# Side-chain replacements in a nanobody designed against a bacterial plasmid stabilization protein

## Sequences and site

Target, a bacterial plasmid stabilization protein: MLSLDLTKDACKFWRSLDSKQYKQISNKILSLLEDPAPSDLKALQGNDQNFFRVDVGEFRIIYRIEASTLKLALIGRRNDDTVYKQFKRKY

Starting nanobody (VHH): EVQLVESGGGLVQAGGSLRLSCAASGFILSLNSATWYRQAPGKEREWVAAINSGGGTFYADSVKGRFTISRDNSKNTVYLQMNSLKPEDTAVYYCNVSPRTSSGQKQSYWGQGTQVTVSS

A model of the two together, with the target as the first chain:
């Protein structure tokens, strides 16, 4: 099982969710630590830093893997460009 | 009975190549993600490469461009082609899958590992 490293922004977004959505995201994160390449995994296009994305319900998680650590960069809503715009600003 | 058997490890000079195999029995490999991990003495196990059920391939930065993961569905086997090997690639390499059981829960299975040693 991989270790987890969360950015401050990802943690803030995750904690802002209602209890059902919080549990949904929590369950997905735990599954990624055990199996970081699920069937819906995609490489994030337009970025050379080897980031990945997965969707969970209405949300998108962007992360990368360094050695034994899953570095979760962002969580956001997948139905607009907000997550991608925030990601590009920082990466 | 679910089994994973790694093979293909050995001693090789820096710059050389090896091909690892992970033969699966007791389940259909192509319906699942398969992942290679490696562990060097005194270090934590690290993620190396994965192939998902859709055929997408993903690599750790340290091996991208040098290693290629692939799958042969007719042989129920996943491969790791390792080129341009470096001493820092020395480790025991493990394959891992987590198929769903009849209850719908994922069950993680690991092979015994195969030793890769890269000398200078």
């Amino acid at each position: 099982m991989l270790s987890l490293d969360l950015t401050k922004d990802a943690c803030k977004f995750w904690r802002s969710l209602d209890s059902k959505q919080y549990k949904q995201i929590s369950n997905k994160i735990l599954s990624l630590l055990e199996d970081p390449a699920p069937s819906d995994l995609k490489a994030l296009q337009g970025n050379d830093q080897n980031f990945f994305r997965v969707d969970v319900g209405e949300f998108r998680i962007i992360y990368r893997i360094e050695a034994s650590t899953l570095k979760l960069a962002l969580i956001g809503r997948r139905n607009d460009d907000t997550v991608y715009k925030q990601f590009k600003r920082k990466y | 009975e679910v089994q994973l058997v790694e093979s293909g490890g050995g001693l090789v000079q820096a710059g050389g190549s090896l091909r690892l195999s992970c033969a699966a029995s007791g389940f259909i490999l192509s319906l699942n993600s398969a992942t290679w991990y490696r562990q060097a003495p005194g270090k934590e196990r690290e993620w190396v490469a994965a192939i998902n059920s859709g055929g997408g391939t993903f690599y750790a930065d340290s091996v991208k461009g040098r290693f290629t993961i692939s799958r042969d569905n007719s042989k129920n086997t996943v491969y790791l082609q390792m080129n341009s090997l470096k001493p820092e690639d020395t480790a025991v390499y493990y394959c891992n899958v987590s198929p769903r059981t009849s209850s719908g829960q994922k069950q993680s299975y690991w092979g015994q590992g195969t030793q890769v040693t890269v000398s200078s």

The site spans the target's Glu34, the loop from Asp35 to Ala43, Asn50, Phe52 and the segment from Arg64 to Ser68. The nanobody's three CDR loops face the stretch from Glu34 to Ala43, while its framework meets Asn50, Phe52 and residues 64 to 68. Numbering is sequential along each chain and follows no antibody scheme.

All structures, and every gain, loss or neutral effect described here, are computational estimates rather than measurements. Replacements are always in the binder, and each step is made on the running best and compared with it.

## The CDR loops and the target's Glu34 to Ala43 stretch

Step 1 combines F58A in CDR2 with N96S in CDR3. Phe58 lies against the target's Leu41, Lys42 and Phe52, while Asn96 only grazes its Glu34. Owing to this pair, the complex is predicted to weaken greatly. The variant has no reliable modelled pose. Loss of the aromatic ring is a plausible cause, although this step cannot separate the two changes.

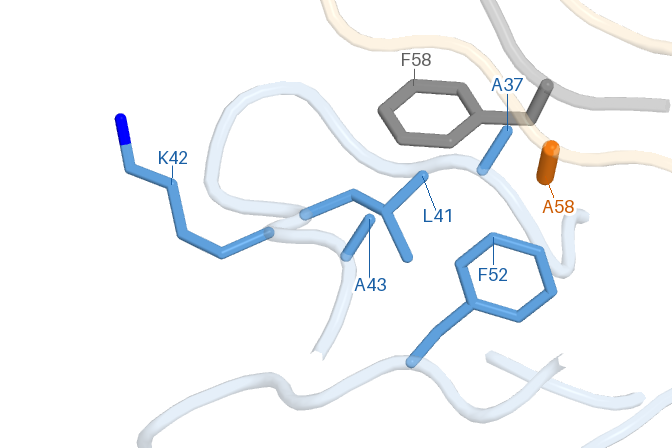
F58A beside the target's Leu41, Lys42 and Phe52, with the old side chain gray, the new one orange and target residues blue. The close-ups each come from a single predicted structure, whose polar contacts are dashed; the text counts only contacts that most of the models share.

Step 2 makes T35N in CDR1, where the threonine has marginal contact with the target's Asp35. Basically, T35N pushes predicted binding upward, and the variant becomes the running best. Asn35 hydrogen-bonds to that aspartate, and the binder's Ser33 switches to the same partner from the target's Ala37 backbone. The longer amide side chain probably helps by reaching the carboxylate.

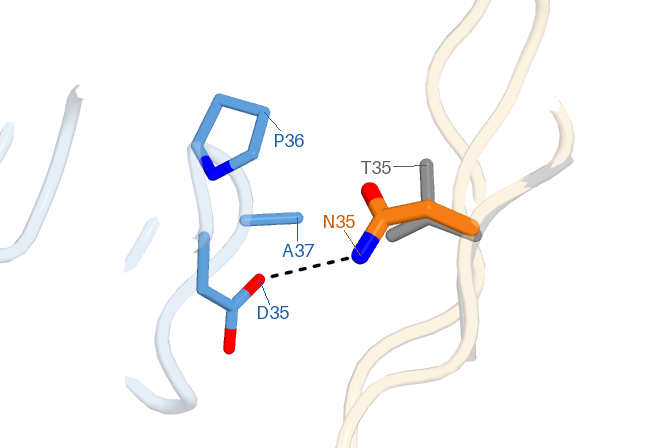
T35N with the target's Asp35, Pro36 and Ala37.

Step 3 pairs S53D with F58Y in CDR2. Ser53 brushes the target's Ser39, and Phe58 covers its Leu41, Lys42 and Phe52. If this pair is tested, it should come out behind the running best. Asp53 remains in slight contact with Ser39. Tyr58 keeps Leu41 and Phe52, trades Lys42 for Ala37 and hydrogen-bonds to the Leu41 backbone. Either an unpaired charge or a repositioned ring could outweigh that new bond.

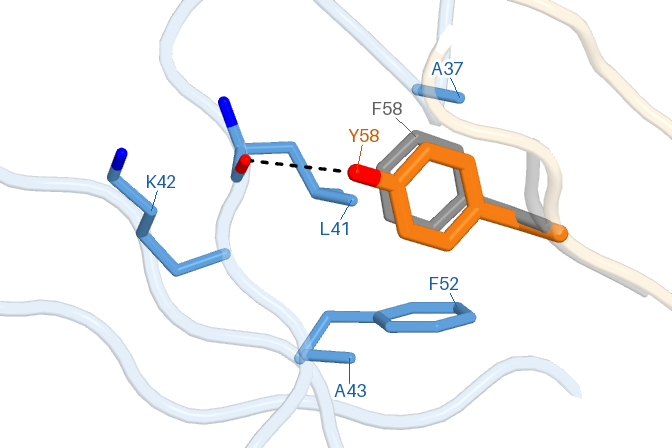
F58Y among the target's Ala37, Leu41, Lys42 and Phe52.

Step 4 introduces N52H in CDR2, where the asparagine hydrogen-bonds to the target's Pro38 backbone and rests against its Ser39. The predicted effect on affinity is strongly detrimental. His52 bonds to the backbone of both Ala37 and Pro38 and contacts Ser39 and Leu41. However, the binder's Ser33 and Asn35 lose their bonds to the target's Asp35, and its Glu44 loses one to the target's Ser68. The ring may fit only by disturbing the surrounding interface.

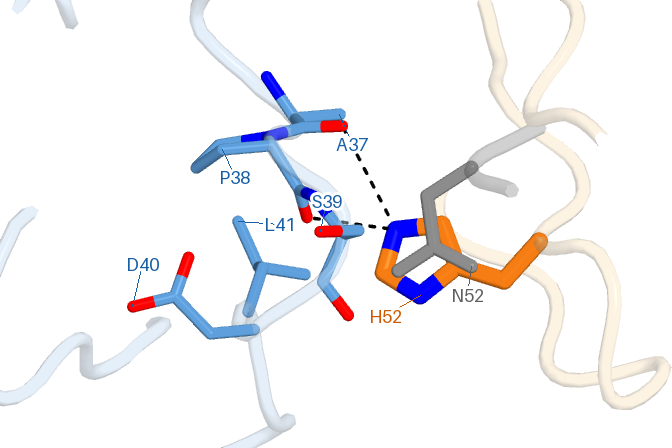
N52H along the target's loop from Ala37 to Leu41.

## Around the target's Glu34 and Asp35

Step 5 combines N35M with S108F in CDR3. The original side chains hydrogen-bond to the target's Asp35 and Glu34, respectively. The modelled effect of the pair on binding is highly unfavorable, and no dependable pose emerges. Both changes put a larger, nonpolar group beside a carboxylate, which probably leaves this acidic patch poorly satisfied.

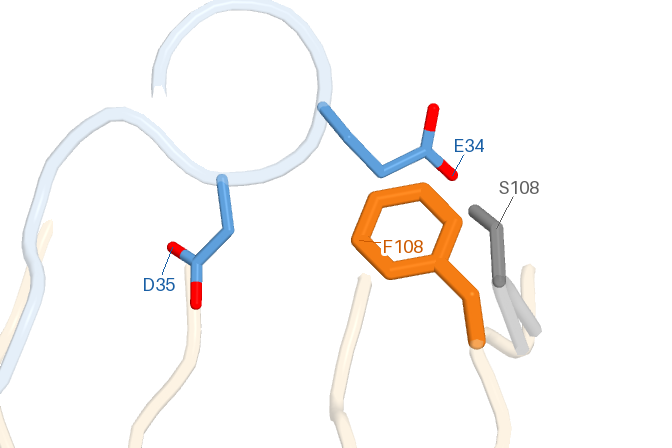
S108F near the target's Glu34 and Asp35, with the variant overlaid on the earlier pose.

Step 6 makes S98K in CDR3, where the serine sits at the edge of contact with the target's Glu34 and Asp35. With this variant, binding is expected to stay level with the running best, which is retained. Lys98 lies against Asp35 without forming a salt bridge. Meanwhile, the binder's Ser33 and Asn35 lose their bonds to that aspartate, and its Trp47 gains contact with the target's Ala37 but loses a backbone bond to Ala67. Gains and losses appear to cancel.

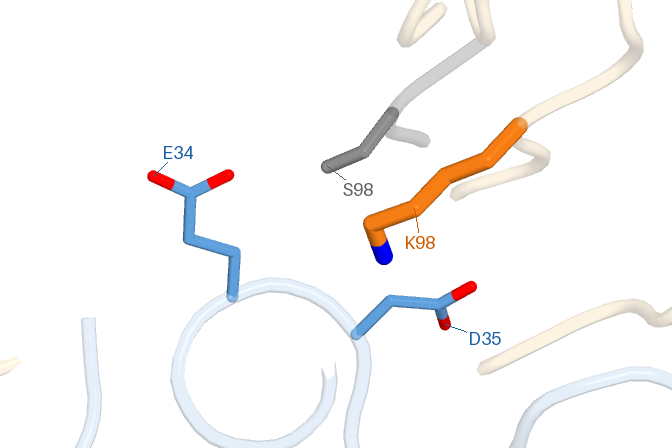
S98K beside the target's Glu34 and Asp35.

## The target's central loop and its acidic edge

Step 7 introduces N52V, removing the amide that bonds to the target's Pro38 backbone and touches its Ser39. With N52V, the complex is predicted to hold about as well as before, and the running best is unchanged. Val52 settles against the target's Ala37, and the binder's Ser33 returns from the target's Asp35 to the Ala37 backbone. Compact nonpolar contact seems able to substitute for the hydrogen bond.

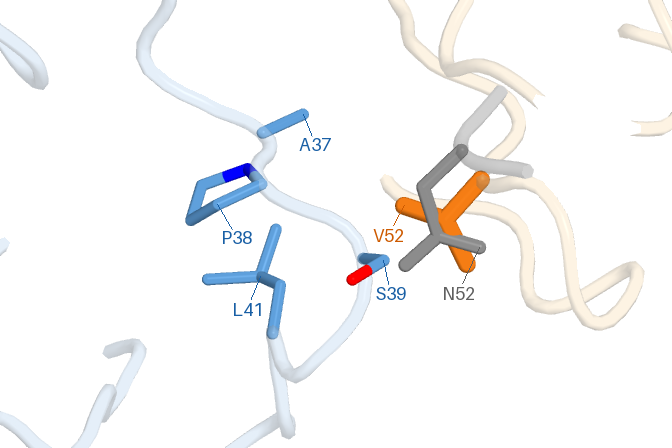
N52V with the target's Ala37, Pro38, Ser39 and Leu41.

Step 8 makes F58A alone, deleting the ring that spans the target's Leu41, Lys42 and Phe52. This pushes computed binding sharply downward. Of those partners, Ala58 keeps only Phe52, so the likely cost is the nonpolar surface left uncovered. This replacement is therefore enough by itself to cause a large predicted loss like that of step 1.

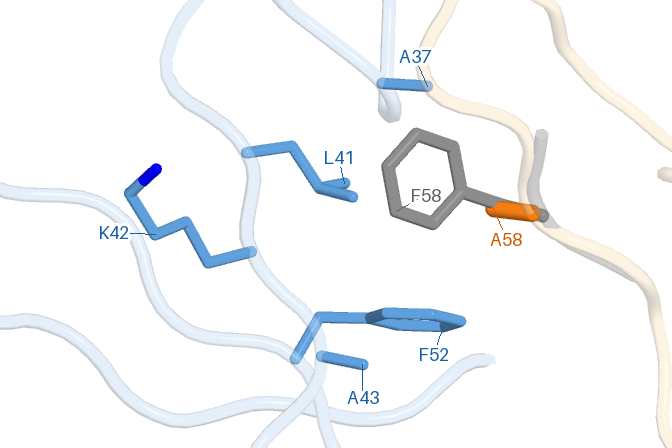
F58A facing the target's Leu41, Lys42, Ala43 and Phe52.

Step 9 pairs S33V with N35G in CDR1, where both original side chains hydrogen-bond to the target's Asp35. If this pair is tested, it should come out far behind the running best. The model cannot place the variant with confidence. Neither new side chain can donate a hydrogen bond, and glycine may also loosen the binder's backbone, but the individual contributions are unresolved.

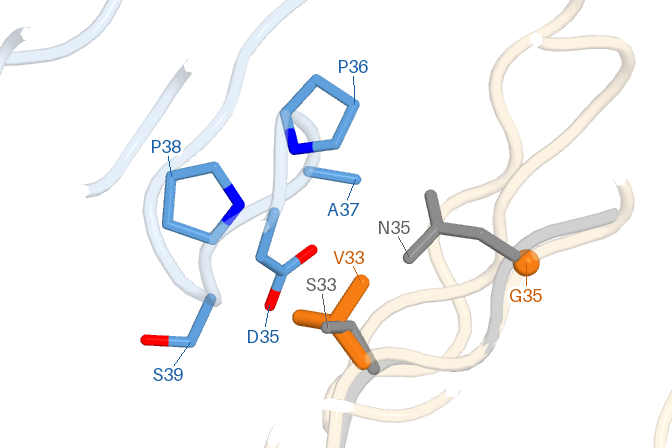
S33V and N35G near the target's Asp35 to Ser39, with the variant overlaid on the earlier pose.

Step 10 introduces S98G, removing a side chain that only skims the target's Glu34 and Asp35. The expected effect on affinity is detrimental. Gly98 has no persistent contact with the target. So small a change in contacts explains little, and greater flexibility in CDR3 is one possible cause.

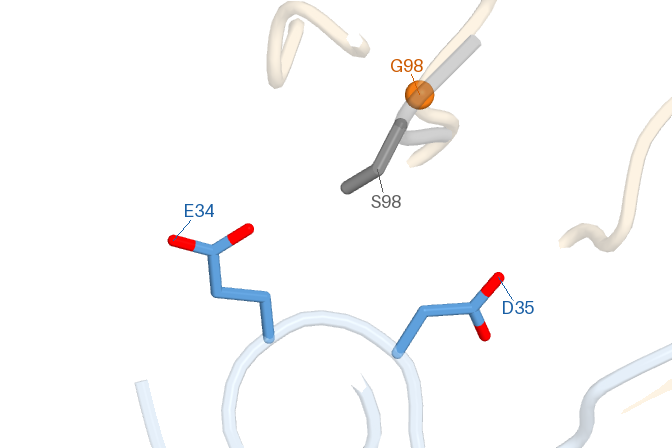
S98G next to the target's Glu34 and Asp35.

Step 11 combines A50G in CDR2 with S108T. Ala50 lightly touches the target's Ala37, and Ser108 hydrogen-bonds to its Glu34. The predicted effect of the pair on binding is very unfavorable. Gly50 stays in faint contact with Ala37, while Thr108 approaches Glu34 without bonding to it. The lost bond may matter, as may the missing methyl group at binder position 50.

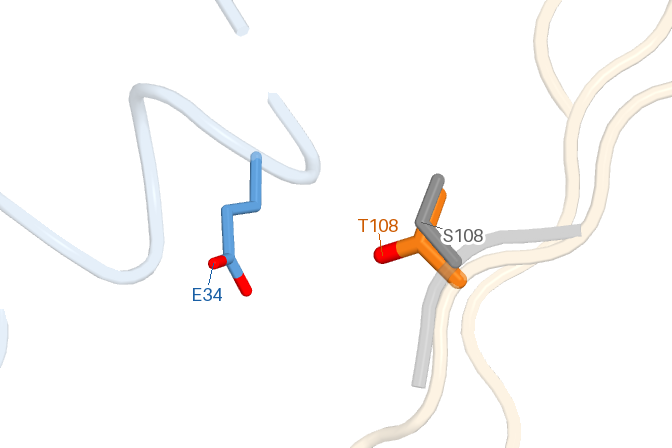
S108T beside the target's Glu34.

Step 12 pairs N52D with F58Y. Asn52 engages the target's Pro38 backbone and Ser39, and Phe58 its Leu41, Lys42 and Phe52. Once both are replaced, binding is expected to fall far below that of the running best. No credible pose is obtained. Aspartate cannot donate a hydrogen bond to a backbone carbonyl as asparagine can, which may contribute, but Tyr58 also appears in the unfavorable pair of step 3.

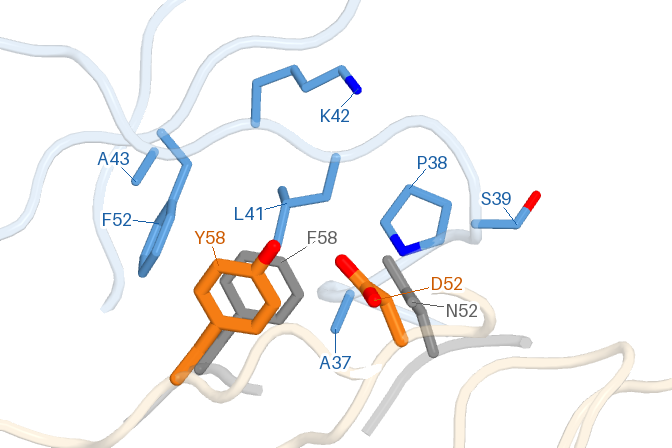
N52D and F58Y with the target's Pro38, Ser39, Leu41, Lys42 and Phe52.

## CDR2 and CDR3 across the target loop

Step 13 combines S53P with S98K. Ser53 has slight contact with the target's Ser39, and Ser98 with its Glu34 and Asp35. Owing to this pair, the complex is predicted to strengthen, and both replacements enter the running best. Pro53 rests against Ser39, and Lys98 now forms a salt bridge with Asp35, to which the binder's Ser33 and Asn35 no longer bond. The binder's Asn52 bonds to the target's Leu41 backbone, and Phe58 extends its contacts to Ala43. Because S98K alone is neutral, the gain appears to need the proline, which may stiffen CDR2, acting either alone or with the lysine.

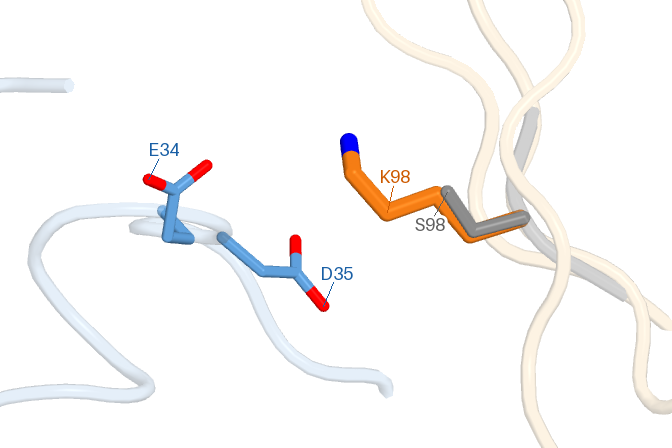
S98K near the target's Glu34 and Asp35, with the old binder overlaid on the new pose.

Step 14 makes F58V and K98R. Phe58 now contacts the target's Leu41, Lys42, Ala43 and Phe52, and Lys98 pairs with its Asp35. Together, these replacements push predicted binding steeply downward. Val58 touches Ala37, Leu41 and Phe52, and Arg98 forms its salt bridge with Glu34 instead. The pose shifts, and the binder's Trp47 leaves the target's Phe52 and Ala37. Valine may be too small to hold the original arrangement, although the arginine could also contribute.

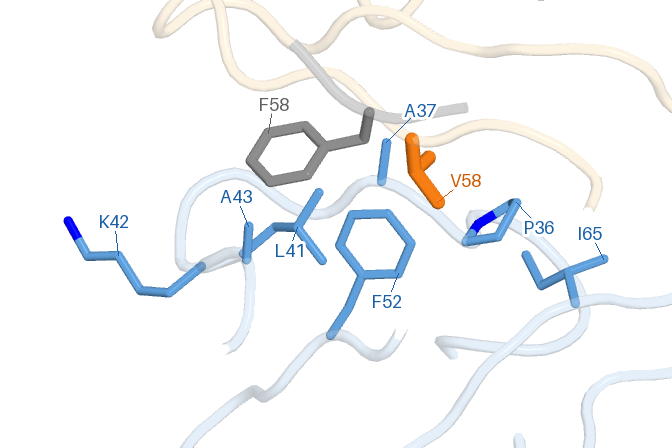
F58V among the target's Ala37, Leu41, Lys42, Ala43 and Phe52.

Step 15 introduces N52F, replacing the side chain that now bonds to the target's Leu41 backbone. If N52F is tested, it should come out far behind the running best. The new ring touches the target's Ala37, Pro38, Ser39 and Leu41 but makes no hydrogen bond. Since valine also lacks a bonding side chain and is tolerated, while histidine fares poorly, bulk is the likelier problem.

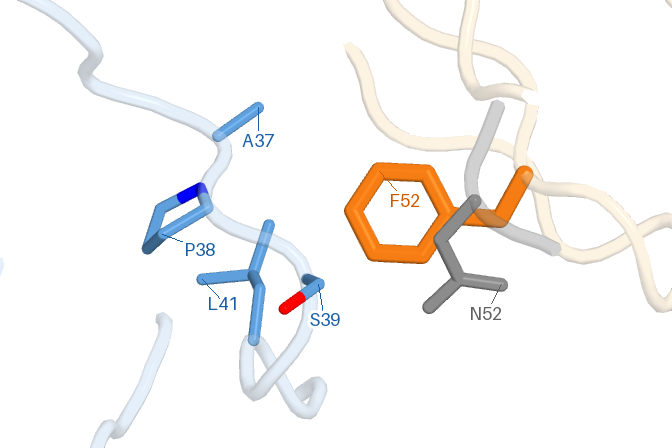
N52F along the target's Ala37, Pro38, Ser39 and Leu41.

Step 16 pairs F58V with K106R in CDR3. Phe58 covers the target's Leu41 to Ala43 and Phe52, and Lys106 forms a salt bridge with its Asp35. The predicted effect on affinity is severely detrimental. Arg106 keeps the bridge and adds contact with Glu34, while Val58 again misses Lys42 and Ala43. As in step 14, the pose moves and the binder's Trp47 separates from the target's Phe52. The recurrence points toward the shared valine, though it is never tested alone.

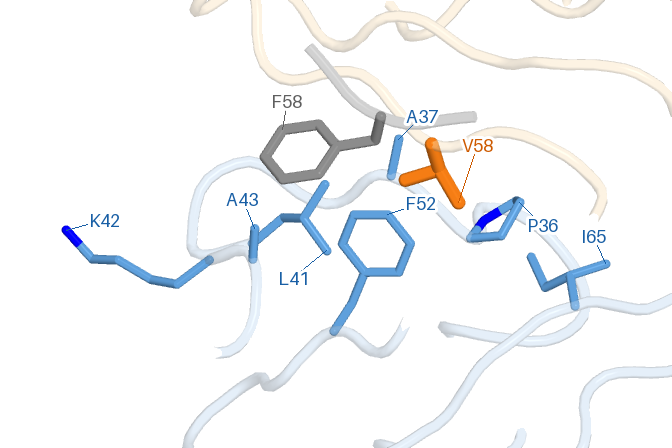
F58V with the target's Ala37, Leu41, Phe52 and Ile65.

Step 17 makes Q105R in CDR3, where the glutamine has no lasting contact with the target. The computed effect of Q105R on binding is neutral, and the running best stands. Arg105 also stays clear of the target, so its charge presumably finds no partner.

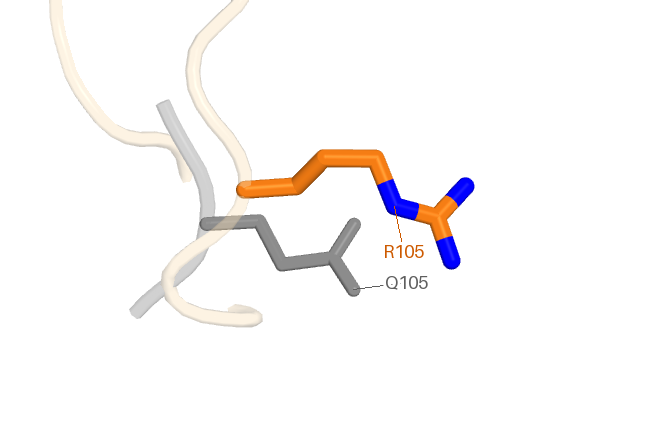
Q105R, with no target residue close enough to be drawn.

Step 18 combines N35T, which restores the starting residue, with N52V. Asn35 now only brushes the target's Ala37, and Asn52 bonds to its Leu41 backbone. With this pair, binding is expected to increase relative to the running best, and both replacements are kept. Thr35 makes no stable target contact, while Val52 lies against Ala37 and Ser39. The binder's Trp47 regains a backbone bond to the target's Ala67, lost in step 13, although Lys98 gives up its salt bridge. Valine may fit better beside Pro53, and Asn35 may be dispensable once its bond to the aspartate is gone, but neither change is isolated in this background.

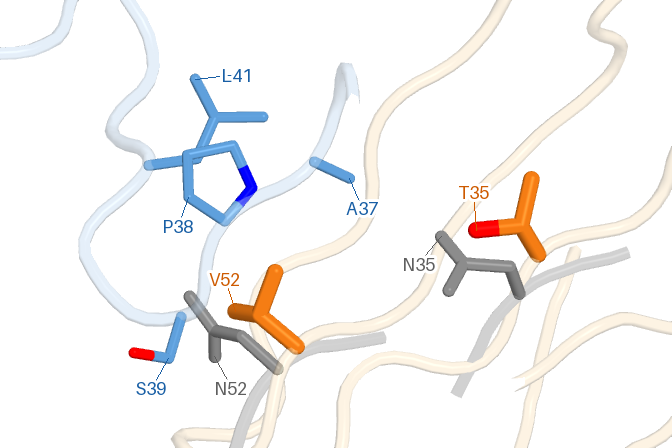
N52V and N35T with the target's Ala37, Pro38, Ser39 and Leu41.

## The complete interface

The best design overall is that of step 18, which differs from the start by N52V, S53P and S98K. It is predicted to bind far better than the starting nanobody, and its interface is modelled with confidence.

Final nanobody: EVQLVESGGGLVQAGGSLRLSCAASGFILSLNSATWYRQAPGKEREWVAAIVPGGGTFYADSVKGRFTISRDNSKNTVYLQMNSLKPEDTAVYYCNVKPRTSSGQKQSYWGQGTQVTVSS

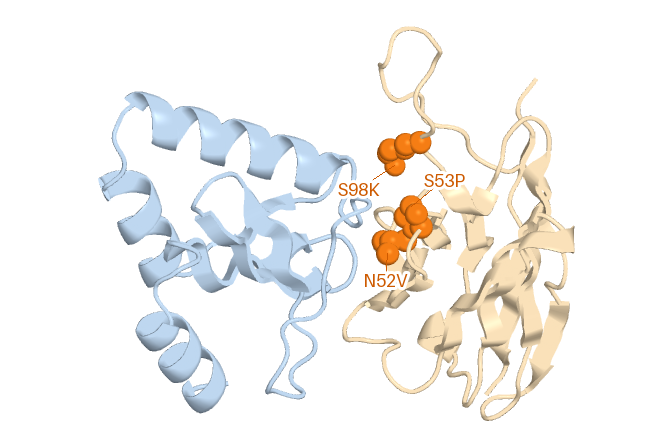
The whole final complex, with the target pale blue, the binder pale orange and the side chains that differ from the start shown as orange spheres.

The predictions favor phenylalanine at binder position 58, covering the target's Leu41, Lys42, Ala43 and Phe52. Alanine there is strongly unfavorable by itself, and every pair containing valine or tyrosine also loses ground. Against the target's Ala37 and Ser39, they favor a compact residue at binder position 52, valine or asparagine, followed by proline at 53.

The target's acidic Glu34 and Asp35 appear to prefer hydrogen-bond donors and positive charge. In the final design, the binder's Lys106 forms a salt bridge with Asp35 and Lys98 lies against it, while Ser33 bonds to the target's Ala37 backbone. The preferred residue at binder position 35 seems to depend on its neighbors.

The framework supplies the rest of the modelled interface, although no step varies it. The binder's Trp47 contacts the target's Leu2, Pro36, Phe52 and Ile65 and makes a backbone bond with Ala67. Binder residues Tyr59, Asp61 and Lys64 bond to the target's Asn50, Asp61 also pairs with its Arg64, and Glu44 bonds to its Ser68.

The predictions argue against shrinking binder position 58 or placing a ring at 52. Less certainly, since the evidence comes from paired replacements, they also disfavor aspartate at 52 or 53 and the removal of polar side chains facing the acidic patch. Additional contacts alone are a poor guide, because both rings tried at position 52 touch more of the target and still lower predicted binding.